# Fitting an antibody to a Nevskia glutaredoxin

The surface this antibody covers, on a glutaredoxin family protein from Nevskia sp., consists mainly of loops and one face of a helix. On one side, two phenylalanines lie among acidic residues. On the other, loops present an arginine, a lysine and exposed backbone.

Target sequence: MADTSALTLLSREGCGLCEEFHEAFAAACPDLLPRLTVADVDSRAGWAGRWGKVIPVLIDDHGTLLCETFFDEHRLRAALADGAGR

Starting antibody Fv: VH: QVHLVQSGAEVKEPGSSVTVSCKASGGSFKYYRYSWVRQAPGQGLEWMGGILPIYGSATSAQRFQGRVTFTADESTTTVYMDLSSLRSDDTAVYYCARQEPVAGYYDDSIRSEVPTSWGQGTLVTVSS VL: EIVMTQSPATLSLSSGERATLSCRASRSVKKLLAWYQQKPGQAPRLLIYDASNRGTGFSARFAGSGSGTEFTLTISSLQSEDSAIYYCQQVGFKPPYTFGQGTKVEIK

The predicted pose of the binder on its target:
Amino acid sequence: MADTSALTLLSREGCGLCEEFHEAFAAACPDLLPRLTVADVDSRAGWAGRWGKVIPVLIDDHGTLLCETFFDEHRLRAALADGAGR
Amino acid sequence: QVHLVQSGAEVKEPGSSVTVSCKASGGSFKYYRYSWVRQAPGQGLEWMGGILPIYGSATSAQRFQGRVTFTADESTTTVYMDLSSLRSDDTAVYYCARQEPVAGYYDDSIRSEVPTSWGQGTLVTVSS
Amino acid sequence: EIVMTQSPATLSLSSGERATLSCRASRSVKKLLAWYQQKPGQAPRLLIYDASNRGTGFSARFAGSGSGTEFTLTISSLQSEDSAIYYCQQVGFKPPYTFGQGTKVEIK
Repeated sequence: MADTSALTLLSREGCGLCEEFHEAFAAACPDLLPRLTVADVDSRAGWAGRWGKVIPVLIDDHGTLLCETFFDEHRLRAALADGAGR
Repeated sequence: QVHLVQSGAEVKEPGSSVTVSCKASGGSFKYYRYSWVRQAPGQGLEWMGGILPIYGSATSAQRFQGRVTFTADESTTTVYMDLSSLRSDDTAVYYCARQEPVAGYYDDSIRSEVPTSWGQGTLVTVSS
Repeated sequence: EIVMTQSPATLSLSSGERATLSCRASRSVKKLLAWYQQKPGQAPRLLIYDASNRGTGFSARFAGSGSGTEFTLTISSLQSEDSAIYYCQQVGFKPPYTFGQGTKVEIK
């Protein structure tokens, strides 16, 4: 029924855009915050190669891009709805 | 291509306030940070602060806190700088600029934002 | 706040010469350093970002280098249109994003 898949914010220490993104997410989506993990983009080679130059990036369990650079609740919820309709 | 068009020059009395507008056209508005930089006659550039319209968040340099307010109006794609309690050393050309995020370096990079578009500048003169 | 110091204040050279401009930060800014060119009566133009990447419309004669606290802008063959004031700015993730005081480049 409800999608409980993890949401991963790809980040790096000292990334100001990433910190702002996380704060905006937490303020706008308290309902989704329990599903959020903040992860080091460099902790996996696949993540580093694909997204290391363009963080912050928010992805789902399947590596699908949900939202990037600046947090936008409307874009996030639309992307989640598209995935849920499958 | 974005174009930033600022409001016209102003002559103000000490103790008054000024509003400088900066209209963005030709591109997306709310997904970019807009910064303000001033330059007193014969002097260098001074960063004042900025606003990110999608978050509605503004930041200002500490020396202007309490006197400067940055706002954004999505319907007119315009950002504003309001500076109050004007004094003679506020005489300057005020520029707005649109920041764009750029790709970072591998491994230890911090992704930066850089001002790729600038307004033409607005001269504010504070006379006695 | 991070203080940015530029040297020299004025650089007067002949056409075709190599100009070297220095910018020093009071604390490490890693590679988060921009350079601007400003001509009289104009807004600044972004010349270099992330210490070494050229902005739109600038030739390979302009090169930026450095990291941490020490940065250099080099103009490999000065041309008359390069006469301007050049500013560095640290563009780290925390404000304020301070500028150096500028280096004026003059062509003799």

HC and LC mark the antibody's heavy and light chains, and numbering runs sequentially along each chain. The structures are predictions, and every binding verdict is computed from them rather than measured.

At the start, HC Y31, L52, I54 and Y55 gather around target F70, F71 and D72, while HC R33 forms a salt bridge with target E20. The long CDR-H3 loop reaches target R12, L17, K53 to I55 and T69. LC F93 rests on target G14.

## CDR-H2 and the CDR-H3 loop

The predicted binding verdict for HC L52R/Y55H/Y106L is worse than for the starting design. HC R52 keeps the leucine's contact with target F70 and adds a salt bridge to E20. HC H55 retains the hydrogen bond to the target F71 backbone, but packs only against A24, where tyrosine also covers E20, F70 and F71. HC L106 largely lets go of target K53. Lost packing may outweigh the new salt bridge, though the three effects cannot be separated.

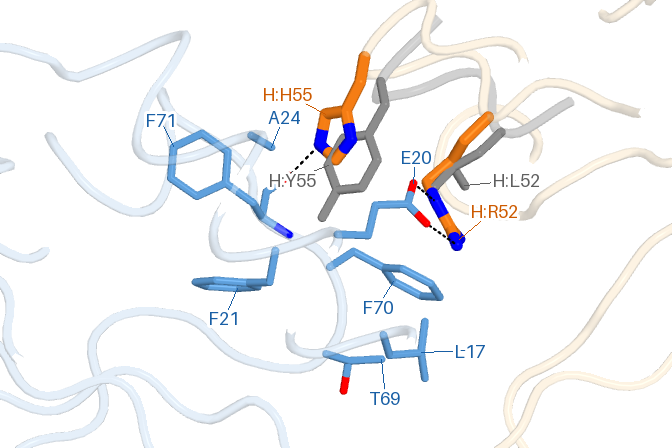
HC Y55H and L52R near target E20, A24, F70 and F71, with old side chains gray, new ones orange and target residues blue. Dashes in these pictures mark polar contacts in a single prediction; only those that persist from model to model count as bonds in the text.

HC Y55G seems to have far lower predicted affinity than the starting design. Glycine removes both the ring that lies between the target's helix and phenylalanines and the hydroxyl available to the F71 backbone. No reliable binding pose emerges, which suggests that this tyrosine is an anchor.

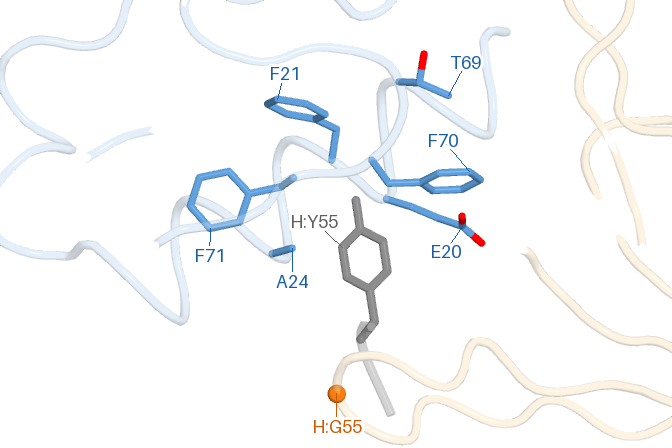
HC Y55G laid onto the earlier design's pose, beside target E20, A24, F70 and F71.

Modelling HC I54A/D108E/I110N suggests better binding. HC I110 only grazes target G14 and C15, whereas asparagine hydrogen-bonds to the backbone of E13 and G14 and packs against C15. HC A54 gives up the contact with target D72, and HC E108, like the aspartate before it, hardly reaches target R12. An amide suits exposed backbone, so HC N110 is a plausible contributor, but no mutant isolates it. All three mutations are carried forward.

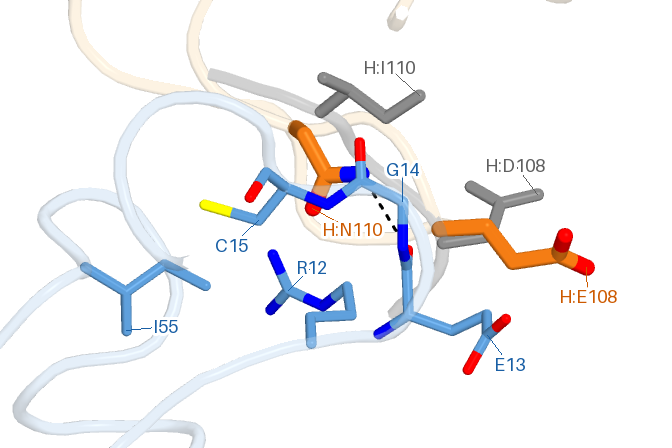
HC I110N and D108E beside target R12, E13, G14 and C15.

## The aromatic patch and the target's cysteine loop

For HC Y55K, the computed verdict is much worse binding than the best design so far. Lysine could in principle pair with target E20, but the complex cannot be placed with confidence. A flexible, charged chain is probably a poor substitute for a flat ring against target F70 and F71.

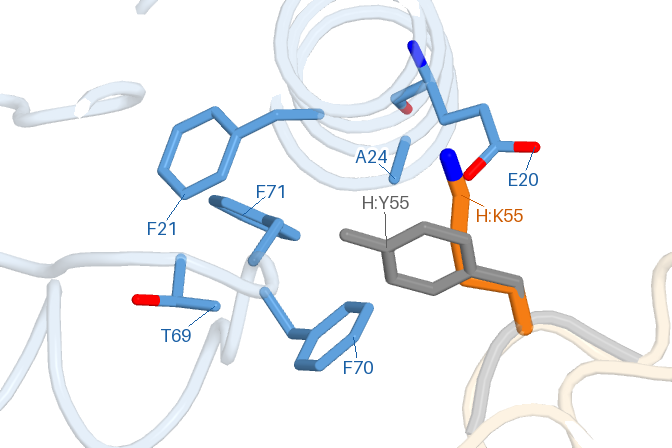
HC Y55K superimposed on the earlier pose, with target E20, F70 and F71.

The predicted affinity of HC R33Y/Y105E/N110Y appears far lower than that of the best design so far. The mutant removes the charge that pairs HC R33 with target E20 and replaces the HC N110 amide, which bonds to the target backbone, with a bulky ring. HC Y105 has only a marginal contact with target R12 to lose. Either of the polar losses could matter, but there is no dependable pose to distinguish them.

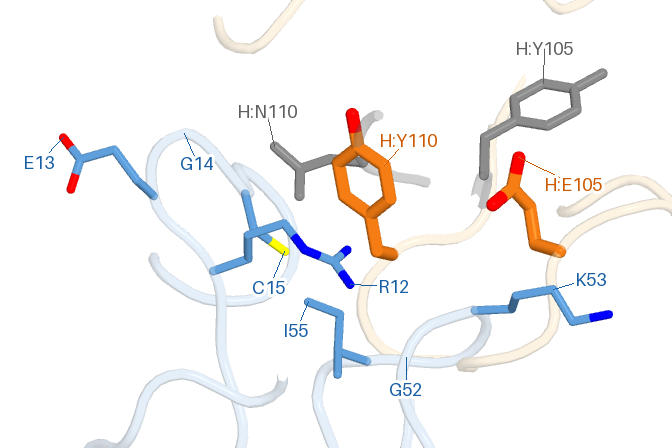
HC N110Y and Y105E laid onto the earlier pose, near target R12, G14, C15 and K53.

Evaluating HC Y31R/Y55V together with LC F93V points to much poorer predicted binding. In the best design so far, HC Y31 lies against target F70 and hydrogen-bonds to D72, HC Y55 covers the aromatic patch, and LC F93 touches target G14, C15, G16 and E19. All three rings go at once and the pose becomes uncertain, so their individual costs are unknown.

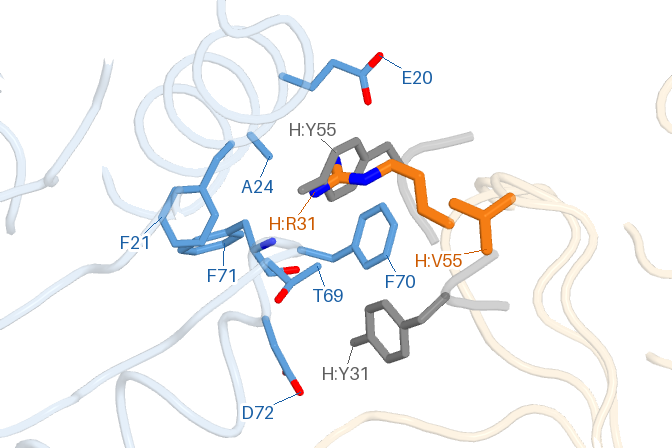
HC Y31R and Y55V with target E20, F70, F71 and D72.

The verdict on HC Y55L is a large drop in predicted binding. Leucine is hydrophobic, but it lacks tyrosine's flat face and has no side-chain group to bond with the target F71 backbone. Again no trustworthy pose results, so hydrophobicity alone appears insufficient here.

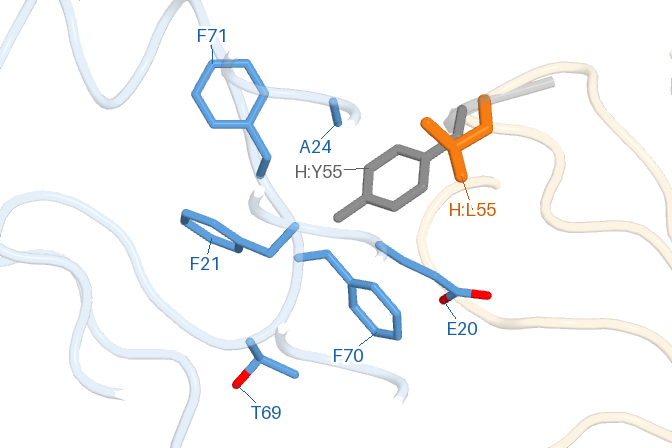
HC Y55L overlaid on the earlier pose, among target E20, A24, F70 and F71.

## CDR-H3 around target R12 and K53

HC G104Y seemingly lowers the computed affinity relative to the best design so far. The glycine forms a backbone-to-backbone hydrogen bond with target K53, while tyrosine loses that bond and only brushes the lysine. A large side chain may keep the two backbones from approaching closely.

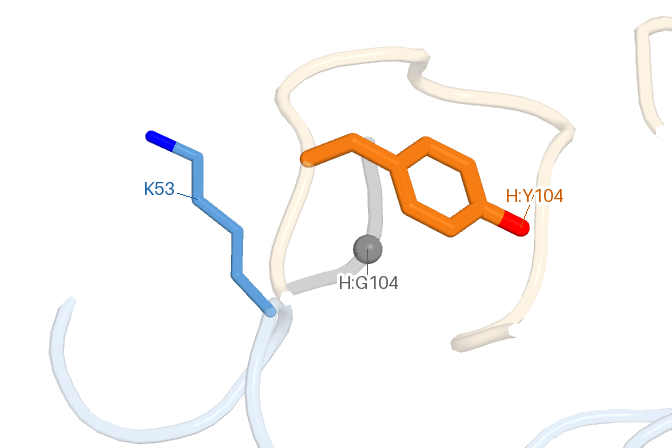
HC G104Y next to target K53.

Modelling HC E108Y indicates better binding. Where glutamate scarcely meets target R12, tyrosine bonds to it through its backbone and packs against target D42. Its neighbours gain too: HC D107 forms a salt bridge with target K53, HC N110 hydrogen-bonds to R12, and HC R111 packs against T69. The ring may settle the loop in a position that serves several residues. This mutation is carried forward into the new best design so far.

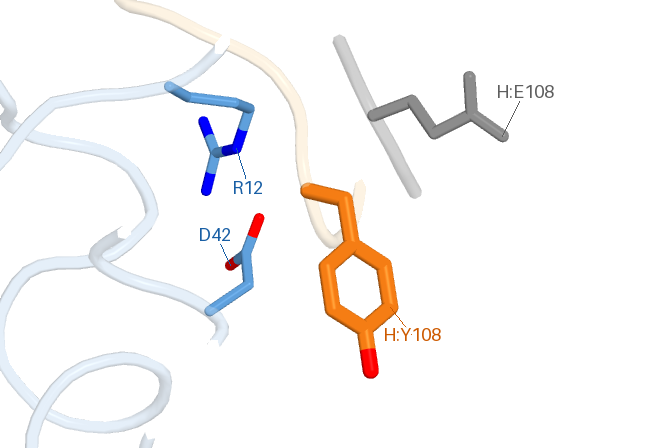
HC E108Y with target R12 and D42.

For HC Y106F/Y108H/R111L, the predicted verdict is weaker binding. HC F106 stays at the fringe of target K53. HC H108 keeps the backbone bond to target R12 and trades packing against D42 for a hydrogen bond. HC L111 still touches target L17 and V54, but loses arginine's contact with T69 and its bond to the V54 backbone. That is the most visible loss, although the other mutations may contribute.

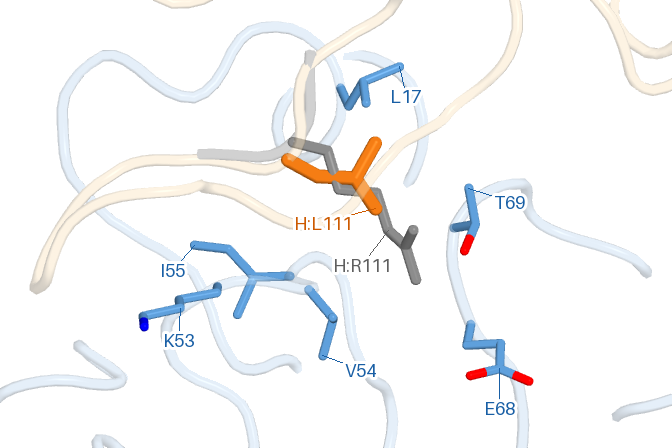
HC R111L among target L17, V54, I55 and T69.

HC Y105L/D107S/N110S appears to have lower modelled affinity than the best design so far. HC L105 remains peripheral, and HC S107 cannot keep the salt bridge to target K53. HC S110 touches target I55 in place of asparagine's contacts with R12 and C15. HC R111 also rearranges, leaving target L17 for a salt bridge with E68 and a backbone bond with I55. These gains apparently fail to repay the losses.

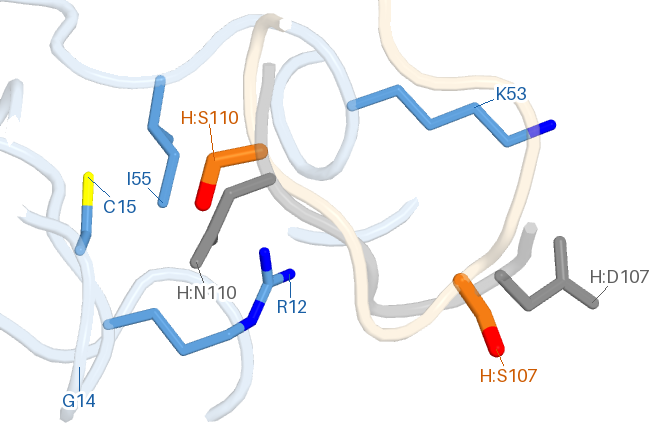
HC N110S and D107S near target R12, C15, K53 and I55.

Calculations on HC A103R/S109T/R111W suggest far poorer binding. HC A103 and S109 are small residues that only skim the target near K53, and both grow. Tryptophan is unlikely to reproduce the bonds from HC R111 to target V54 and T69. Crowding and lost hydrogen bonds are both possible causes, but the pose is too uncertain to tell.

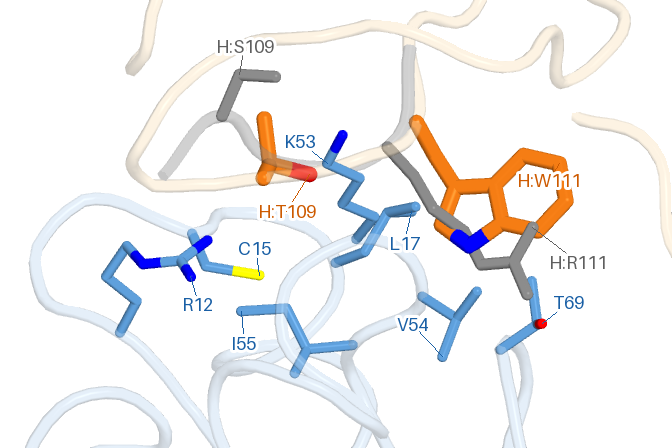
HC R111W and S109T with target R12, L17, K53, V54 and T69.

The computed verdict for HC S109D is worse binding. Serine makes only glancing contacts, and aspartate gains a backbone hydrogen bond to target R12. However, HC D107 loses its salt bridge to target K53, HC N110 trades its bond to R12 for one to the G14 backbone, and HC R111 packs against K53 instead of T69. A local gain seems to come at the expense of the surrounding loop.

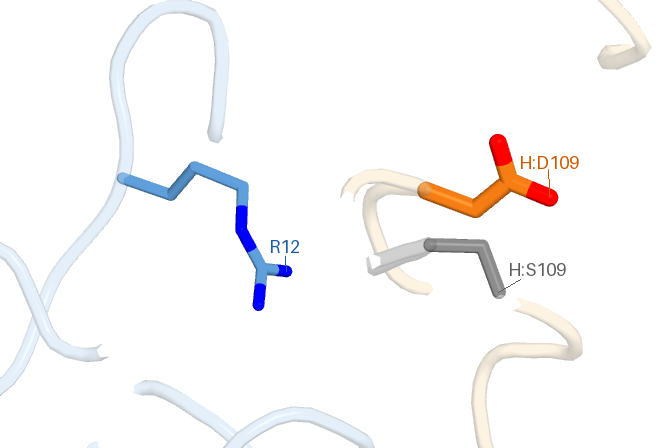
HC S109D beside target R12.

## Across the heavy-chain surface

Predicted affinity seems far lower for HC Y31F/Y55R/Y108H than for the best design so far. HC F31 lacks the hydroxyl for bonding to target D72, HC R55 removes the ring from the aromatic patch, and HC H108 offers a smaller ring to target D42. No convincing pose is found. The single mutants at HC 55 suggest that losing this tyrosine could be enough to explain the drop.

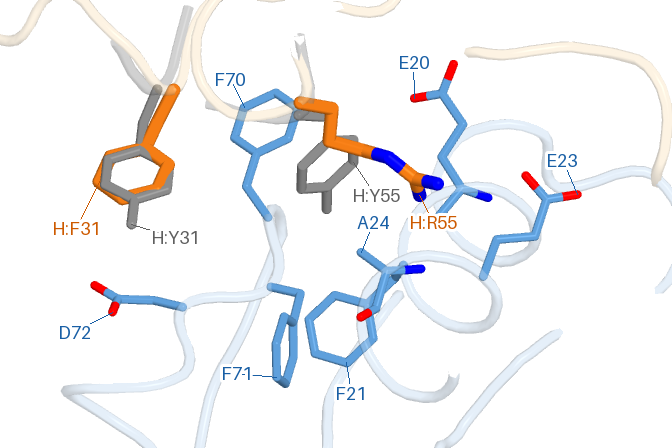
HC Y31F and Y55R laid onto the earlier pose, near target E20, F70, F71 and D72.

Modelling HC G104A suggests essentially unchanged binding. Alanine keeps the backbone bond to target K53 and adds some packing there, while other CDR-H3 contacts are gained and lost. Together with HC G104Y, this implies room for a methyl group but not for a large ring. The best design so far keeps its glycine.

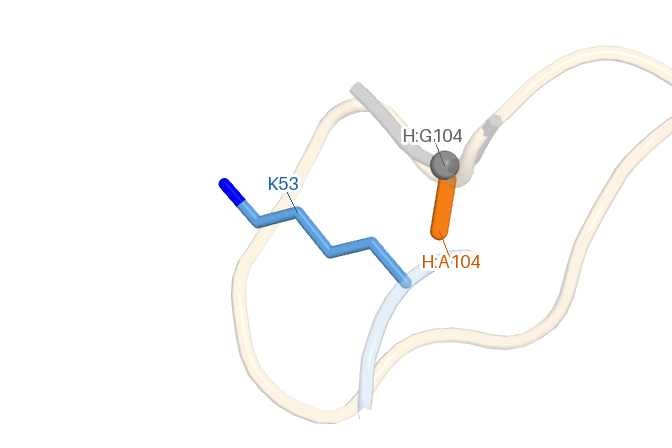
HC G104A next to target K53.

For HC L52E, the predicted verdict is much worse binding. Leucine lies against target F70, and glutamate would put a negative charge beside that ring and near target E20. Burying the charge, or repulsion between the acids, may be responsible, though there is no reliable pose to confirm either.

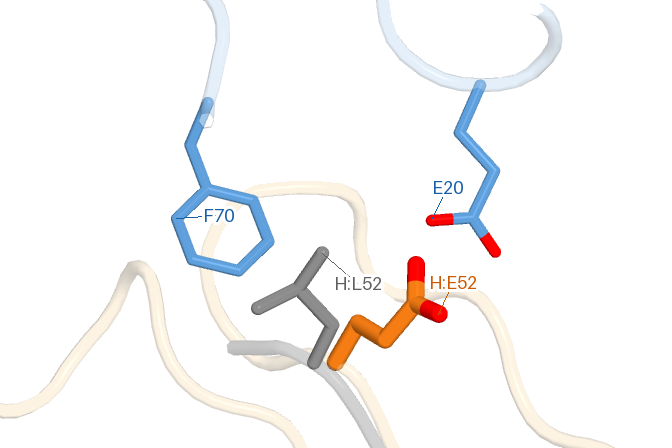
HC L52E superimposed on the earlier pose, with target E20 and F70.

HC L52Y/Y106T/S109R appears to have far lower computed affinity than the best design so far. HC Y52 still meets target F70, HC T106 loses a faint contact with K53, and HC R109 gains packing and a backbone bond at R12. The antibody shifts, however: LC R27 and K30 reach target E13, and HC Y55 touches D72, while HC Y31 loses both F70 and D72. The larger side chains may push the antibody into a less favorable position.

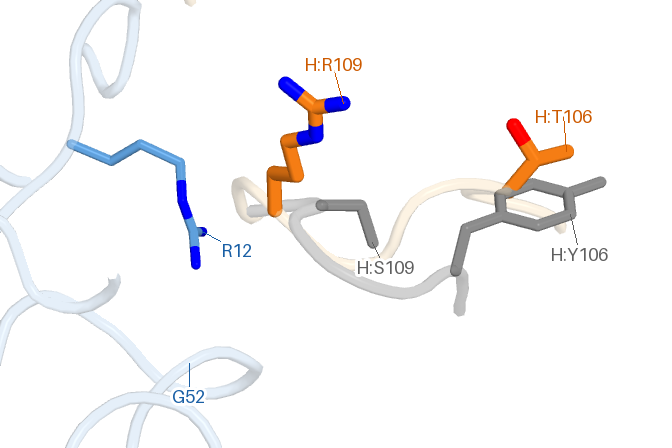
HC S109R and Y106T near target R12 and G52.

## The whole interface

The best design overall carries HC I54A/D108Y/I110N and is predicted to bind far better than the starting antibody, with a confidently modelled interface.

Final sequence: VH: QVHLVQSGAEVKEPGSSVTVSCKASGGSFKYYRYSWVRQAPGQGLEWMGGILPAYGSATSAQRFQGRVTFTADESTTTVYMDLSSLRSDDTAVYYCARQEPVAGYYDYSNRSEVPTSWGQGTLVTVSS VL: EIVMTQSPATLSLSSGERATLSCRASRSVKKLLAWYQQKPGQAPRLLIYDASNRGTGFSARFAGSGSGTEFTLTISSLQSEDSAIYYCQQVGFKPPYTFGQGTKVEIK

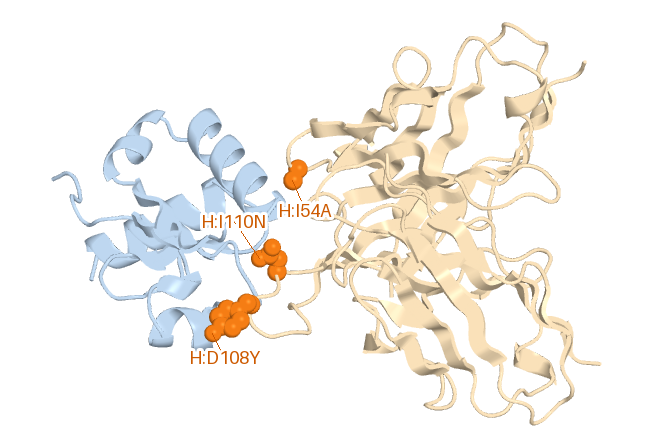
The final complex, with the target pale blue, the antibody pale orange and side chains that differ from the start as orange spheres.

At the target's aromatic patch, the predictions favor tyrosine at HC 55, where it combines broad packing with a hydrogen bond to the F71 backbone. Beside it they favor leucine at HC 52, against target F70. HC Y31 and R33 supply partners for target D72 and E20, although neither is mutated alone.

Along CDR-H3, they favor glycine or alanine at HC 104 and tyrosine at HC 108, against target D42. With less certainty, because the evidence comes from combined mutations, they favor aspartate at HC 107 for target K53, asparagine at HC 110 for R12 and C15, and arginine at HC 111 for both packing and hydrogen bonds around V54 and T69.

The predictions argue against replacing HC Y55, placing an acid at HC 52 or 109, or putting a large ring at HC 104. On this surface, a new contact is worth judging by what happens to the contacts around it.